User: The target is a head decoration protein from Micrococcales.

Target sequence: MPGIVSKTLGSGDFRWLLHTHGIRDAVTTAMLDVSTFTKATHYPDGYFKSGLIVNIADPKAVKPFTGAAGEKLAFLMGDHETDGVEDRAAAFLFHGSIRTGFLPVSANLPAAAPAGFYFTAGV

Starting nanobody binder, numbered sequentially along the chain: QLQLVESGGGLVQAGGSMRLSCAASGFIDFYWMGWHRQAPGKQRELVAKILNEIIKYDDSVKGRFTISRDNTKNTVYLQMNSLKVEDTAVYYCAATDVLSRRPETYWGQGTQVTVSS

Reply: Every structure and change in binding described here is predicted, not measured.

User: The binder's Asn52 hydrogen-bonds to target Thr28 and Thr29, while its Arg101 lies against target Tyr47 and forms salt bridges with Asp79 and Glu81. Is arginine in place of Asn52, with glutamine in place of Arg101, an upgrade?

Reply: No, a large predicted downgrade. The candidate has no reliable docking position. Disrupting two polar anchors may be responsible, but their effects cannot be separated.

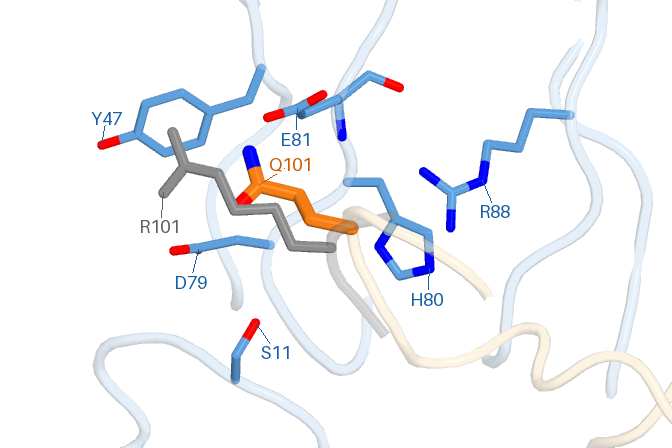
Glutamine (orange) in place of Arg101 (gray), overlaid on the earlier pose near target Tyr47, Asp79 and Glu81 (blue). Dashes in these pictures mark polar contacts in a single prediction; the text follows the consensus of the predictions, so the two can differ.

User: Does lysine in place of Arg101, at those same salt bridges, weaken the interaction?

Reply: No, the predicted interaction is essentially unaffected, so the starting design stays. Lysine touches target Tyr47 and Asp79 and keeps backbone hydrogen bonds to Glu81 and Arg88. Both salt bridges disappear, suggesting they are dispensable.

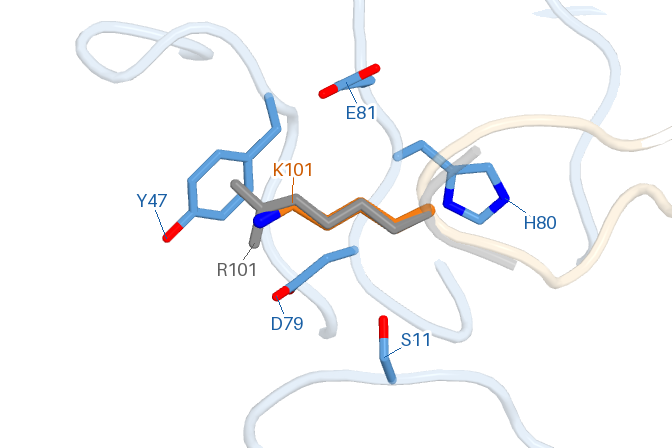
Lysine in place of Arg101, near target Tyr47, Asp79 and Glu81.

User: The binder's Phe30 rests on target Val27. Is a candidate with tyrosine in place of Phe30 and phenylalanine in place of Arg101 a poorer binder than the running best?

Reply: No, it is predicted to bind better, and both mutations carry forward. Tyr30 still meets target Val27. Phe101 keeps the backbone bonds to target Glu81 and Arg88 and contacts Tyr47, Asp79, Glu81 and now His80. A ring may suit this patch, but either mutation could supply the gain.

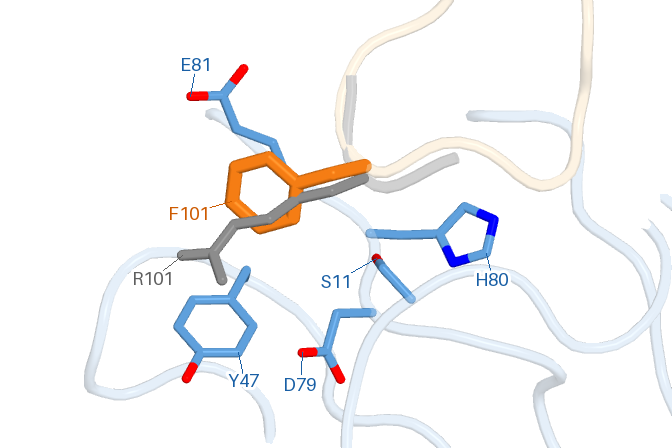
Phenylalanine in place of Arg101, near target Tyr47, Asp79, His80 and Glu81.

User: The binder's Val98 sits against target Ala89 and Ala90, and its Arg102 pairs with target Glu81. Label aspartate in place of Val98, with lysine in place of Arg102, as gain, loss or neutral.

Reply: A large predicted loss. Lysine preserves the salt bridge, and aspartate touches both alanines and target Thr29, while binder Ile54 leaves target Met31. The likeliest cost is burying a charge against nonpolar residues.

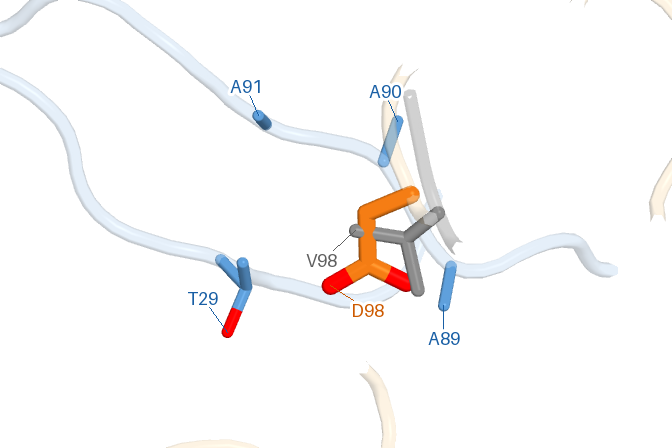
Aspartate in place of Val98, near target Thr29, Ala89 and Ala90.

User: The binder's Leu99 touches target Thr8 and Ala91. What happens to binding with glutamate in place of Leu99?

Reply: Binding is predicted to deteriorate. Glutamate keeps only the Ala91 contact, and binder Asp29 loses its salt bridge to target Arg24. A carboxylate probably substitutes poorly for leucine's hydrophobic surface.

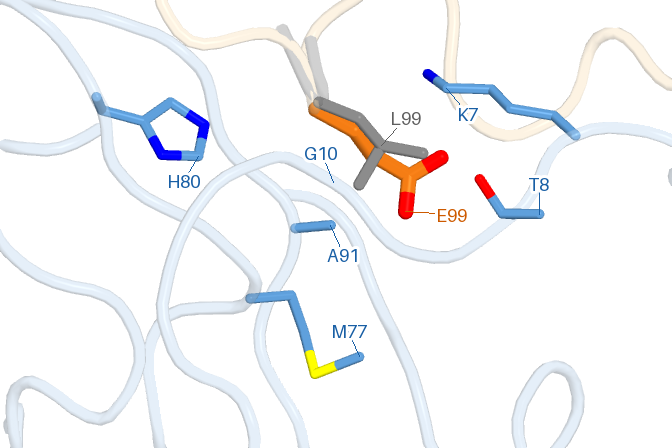
Glutamate in place of Leu99, near target Thr8 and Ala91.

User: Take threonine in place of Asn52, which bonds to target Thr28 and Thr29, and isoleucine in place of Phe101, beside target Tyr47. Is that an improvement or a regression?

Reply: A severe predicted regression, with no dependable bound structure. These beta-branched side chains may fit poorly, though neither can be blamed alone.

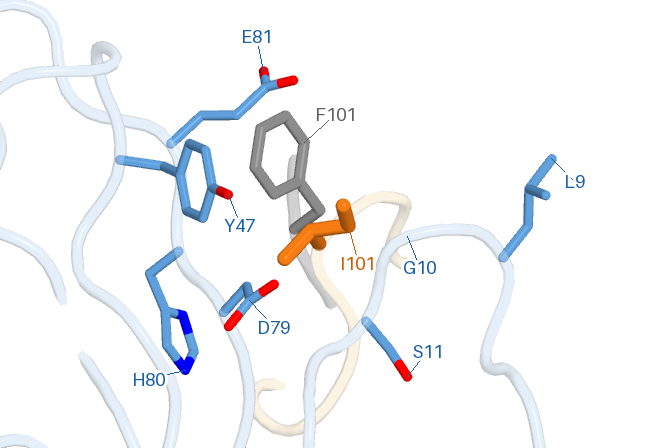
Isoleucine in place of Phe101, near target Tyr47, Asp79 and His80.

User: The binder's Val98 and Ser100 make backbone hydrogen bonds to target His80 and Arg88, respectively. Is methionine in place of Val98, with glutamate in place of Ser100, an upgrade?

Reply: No, a steep computed downgrade. The binder's placement becomes uncertain, so contacts offer no explanation. Crowding at 98 and the added charge at 100 are both possibilities.

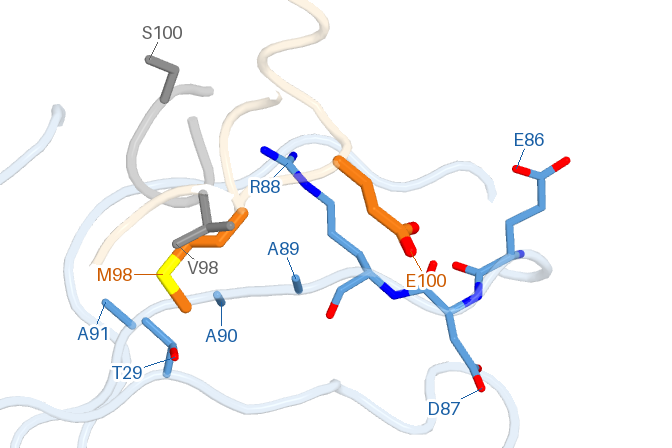
Methionine in place of Val98 and glutamate in place of Ser100, overlaid on the earlier pose near target Arg88, Ala89 and Ala90.

User: The binder's Phe27 contacts target Arg24, and its Tyr30 contacts target Val27. Does tryptophan in place of Phe27, with serine in place of Tyr30, weaken the interaction?

Reply: Yes, it greatly weakens the modelled interaction. Tryptophan keeps Arg24 and adds target Ile4, but serine leaves Val27 and only grazes target Thr29. Losing the ring at 30 may outweigh anything tryptophan adds.

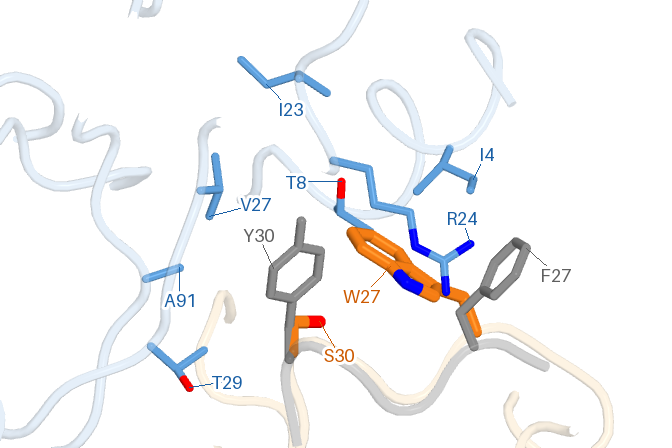
Tryptophan in place of Phe27 and serine in place of Tyr30, near target Ile4, Arg24 and Val27.

User: With alanine in place of Ser100, which bonds to target Arg88, is the candidate a poorer binder?

Reply: No, it is predicted to be equivalent, and serine stays. The bond survives because it uses the binder's backbone, so the serine hydroxyl seems unnecessary.

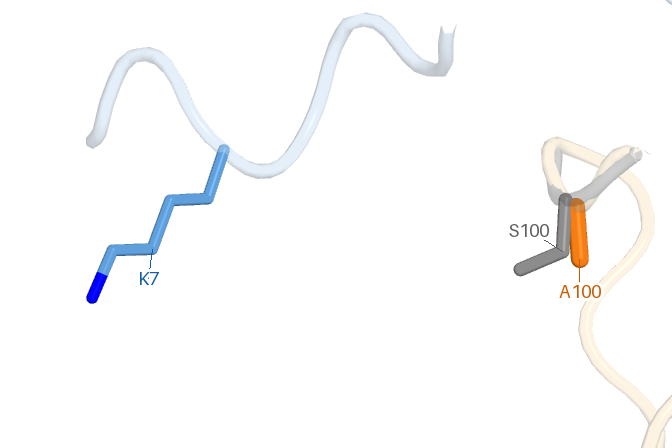
Alanine in place of Ser100, near target Lys7.

User: The binder's Asp97 brushes target Lys7, and its Leu99 meets target Thr8 and Ala91. Label tryptophan in place of Asp97, with lysine in place of Leu99, as gain, loss or neutral.

Reply: A heavy predicted loss, without a trustworthy pose. Extra bulk or a more positive loop near target Lys7 could be the cause.

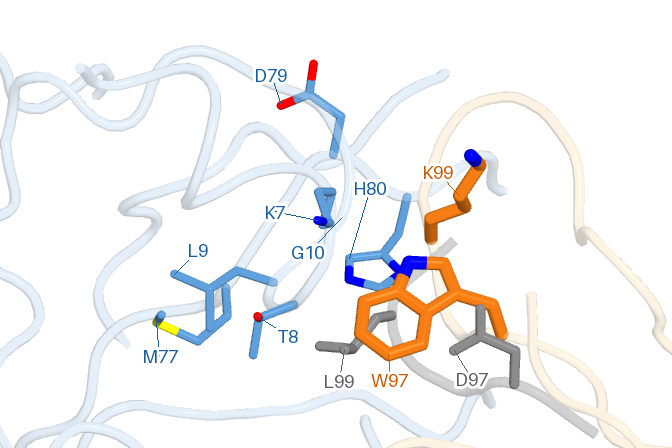
Tryptophan in place of Asp97 and lysine in place of Leu99, near target Lys7, Thr8 and Leu9.

User: The binder's Phe101 lies against target Tyr47 and Asp79 through Glu81. What happens with leucine in place of Phe101?

Reply: Predicted binding deteriorates sharply, and no convincing complex emerges. Since this mutation comes alone, hydrophobicity appears insufficient here; the ring's size or flatness may matter.

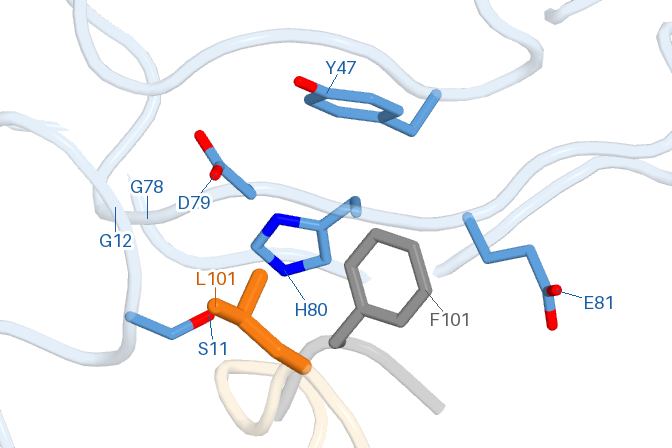
Leucine in place of Phe101, overlaid on the earlier pose near target Tyr47, Asp79 and His80.

User: The binder's Trp32 touches target Met31 and Ala89. Is leucine in place of Trp32 an improvement or a regression over the running best?

Reply: A predicted improvement, and it carries forward. Leu32 keeps only Ala89, but binder Leu51 gains contacts with target Ala30, Met31 and Ala89. Removing the bulky indole probably lets this neighbour settle against the target.

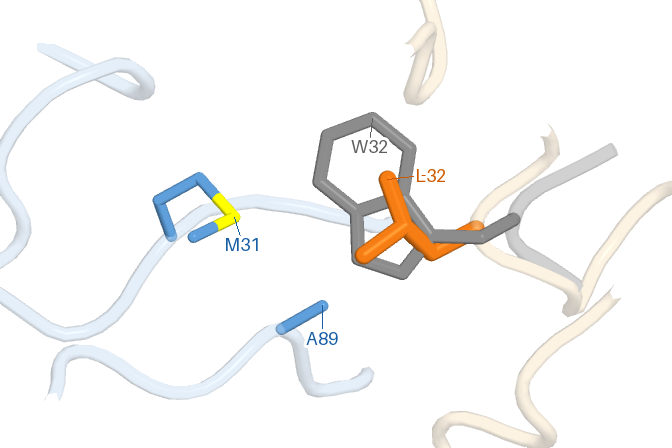
Leucine in place of Trp32, near target Met31 and Ala89.

User: Consider aspartate in place of Asn52, the partner of target Thr28 and Thr29, with serine in place of Phe101, beside target Tyr47. Is that an upgrade?

Reply: No, a major predicted downgrade. Aspartate loses both hydrogen bonds, plausibly because it lacks asparagine's donor group. Serine retains the backbone bonds but packs only against target Asp79. Either loss could matter.

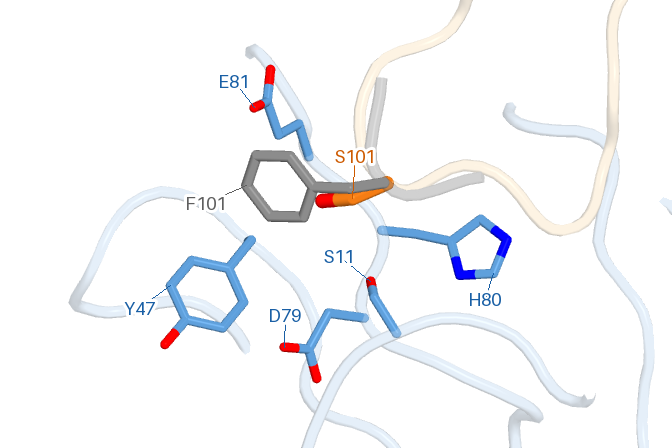
Serine in place of Phe101, near target Tyr47, Asp79 and His80.

User: The binder's Leu32 contacts target Ala89. Does tryptophan in place of Leu32, with proline in place of Phe101 at the target's Tyr47 patch, weaken the interaction?

Reply: Yes, the computed interaction is far weaker. Proline touches target Ser11, Tyr47 and Asp79 but no longer packs against His80 or Glu81. Binder Leu51 also loses its added contacts, supporting the idea that tryptophan obstructs it.

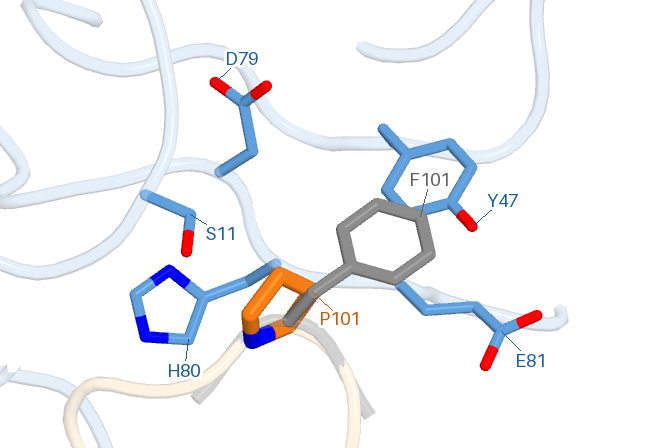
Proline in place of Phe101, near target Ser11, Tyr47 and Asp79.

User: The binder's Ile54 now meets target Pro59 and Lys60, and its Val98 meets target Ala89 and Ala90. Do tryptophan in place of Ile54 and tryptophan in place of Val98 together make a poorer binder?

Reply: Yes, a much poorer one by prediction. Trp54 touches target Met31 and Lys60, and Trp98 spreads onto target Thr29 and Ala91. The binder shifts, losing contacts made by its Tyr30, Leu51 and Asn52. The added bulk probably pushes it out of position.

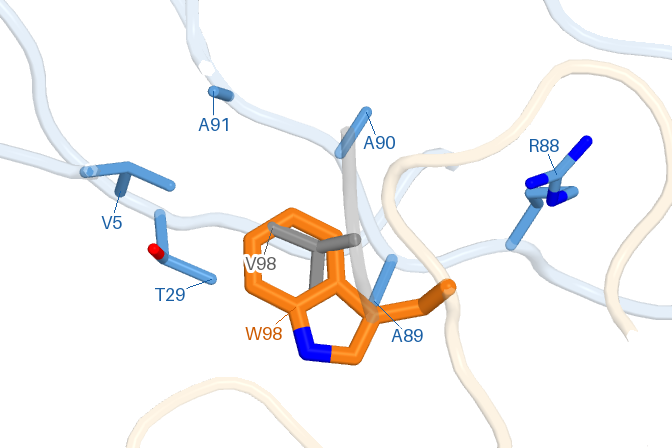
Tryptophan in place of Val98, near target Thr29, Ala89 and Ala91.

User: Take isoleucine in place of Tyr30, which covers target Val27, and leucine in place of Phe101, beside target Tyr47. Is that gain, loss or neutral?

Reply: A large computed loss. Isoleucine hardly reaches Val27. Leucine keeps phenylalanine's contacts here, yet was already damaging alone, so touching the same residues need not mean fitting equally well.

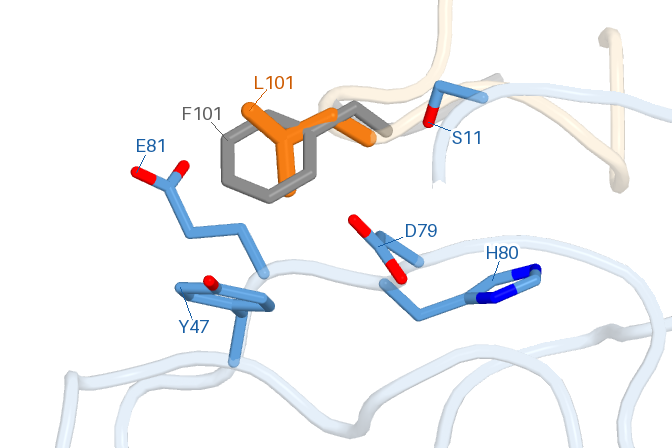
Leucine in place of Phe101, near target Tyr47, His80 and Glu81.

User: In the running best, binder Leu99 rests on target Leu9. What happens with histidine in place of Leu99?

Reply: Binding is expected to deteriorate. Histidine touches target Thr8, Leu9 and Gly10 and hydrogen-bonds to the Thr8 backbone, so contacts alone do not explain the decline. As with glutamate, removing water from a polar group may be costly.

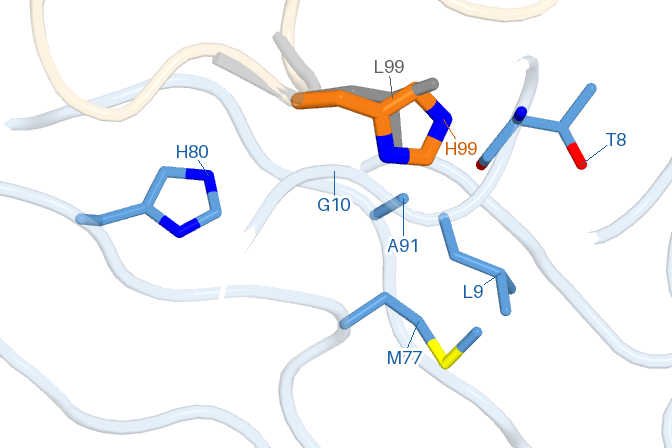
Histidine in place of Leu99, near target Thr8, Leu9 and Gly10.

User: The binder's Arg102 forms a salt bridge with target Glu81. Is asparagine in place of Arg102 an improvement or a regression?

Reply: A large predicted regression, leaving the bound arrangement unclear. Short, neutral asparagine cannot form that bridge, suggesting that charge, reach or both matter here.

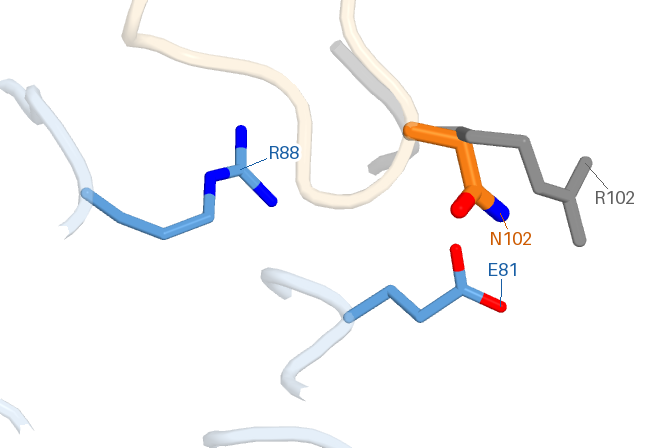
Asparagine in place of Arg102, overlaid on the earlier pose near target Glu81 and Arg88.

User: Is asparagine in place of Tyr30, the binder's ring against target Val27, an upgrade?

Reply: No, a predicted downgrade. Asparagine leaves Val27 and merely skims target Thr29, while binder Asn52 loses its bond to the Thr29 backbone. The ring may both cover Val27 and steady the neighbouring loop.

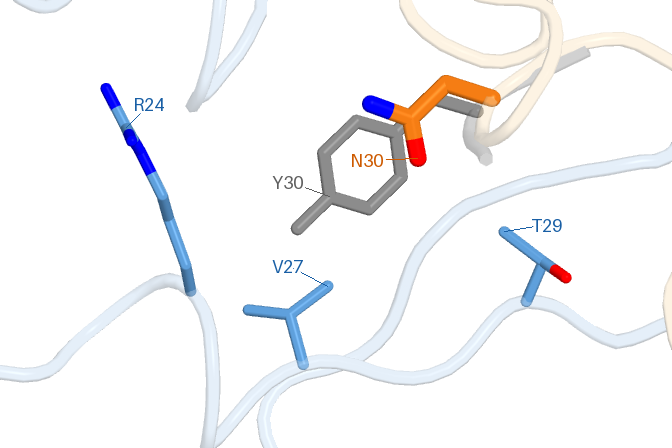
Asparagine in place of Tyr30, near target Arg24, Val27 and Thr29.

User: Which design is best overall?

Reply: The one with tyrosine in place of Phe30, leucine in place of Trp32 and phenylalanine in place of Arg101. It is predicted to bind far better than the start, with a confidently modelled interface.

Its sequence: QLQLVESGGGLVQAGGSMRLSCAASGFIDYYLMGWHRQAPGKQRELVAKILNEIIKYDDSVKGRFTISRDNTKNTVYLQMNSLKVEDTAVYYCAATDVLSFRPETYWGQGTQVTVSS

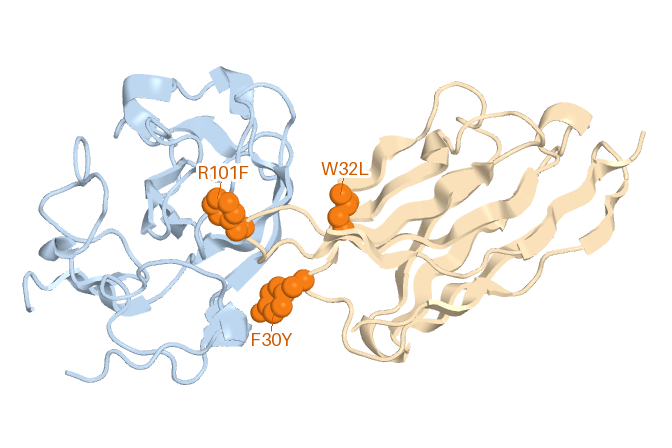
The final complex, with the target pale blue, the binder pale orange and side chains differing from the start as orange spheres.

User: What does this target want from a binder?

Reply: In the binder's CDR3 loop, the predictions favor compact, nonpolar Val98 against target Ala89 and Ala90, hydrophobic Leu99 against target Leu9, and a long, positive residue at 102 facing target Glu81. At 101 they favor phenylalanine beside target Tyr47 and His80, although its gain over arginine comes paired with Tyr30. Binder position 100 bonds through its backbone and accepts serine or alanine.

In the other loops, they favor an aromatic ring at 30 over target Val27, Asn52 bonding to target Thr28 and Thr29, and leucine at 32, which seems to leave room for binder Leu51.

They disfavor leucine at 101, asparagine at 30 or 102, and glutamate or histidine at 99. Charge or bulk at 98, replacing Asn52, and other small residues at 101 also look risky, though that evidence comes only from paired mutations.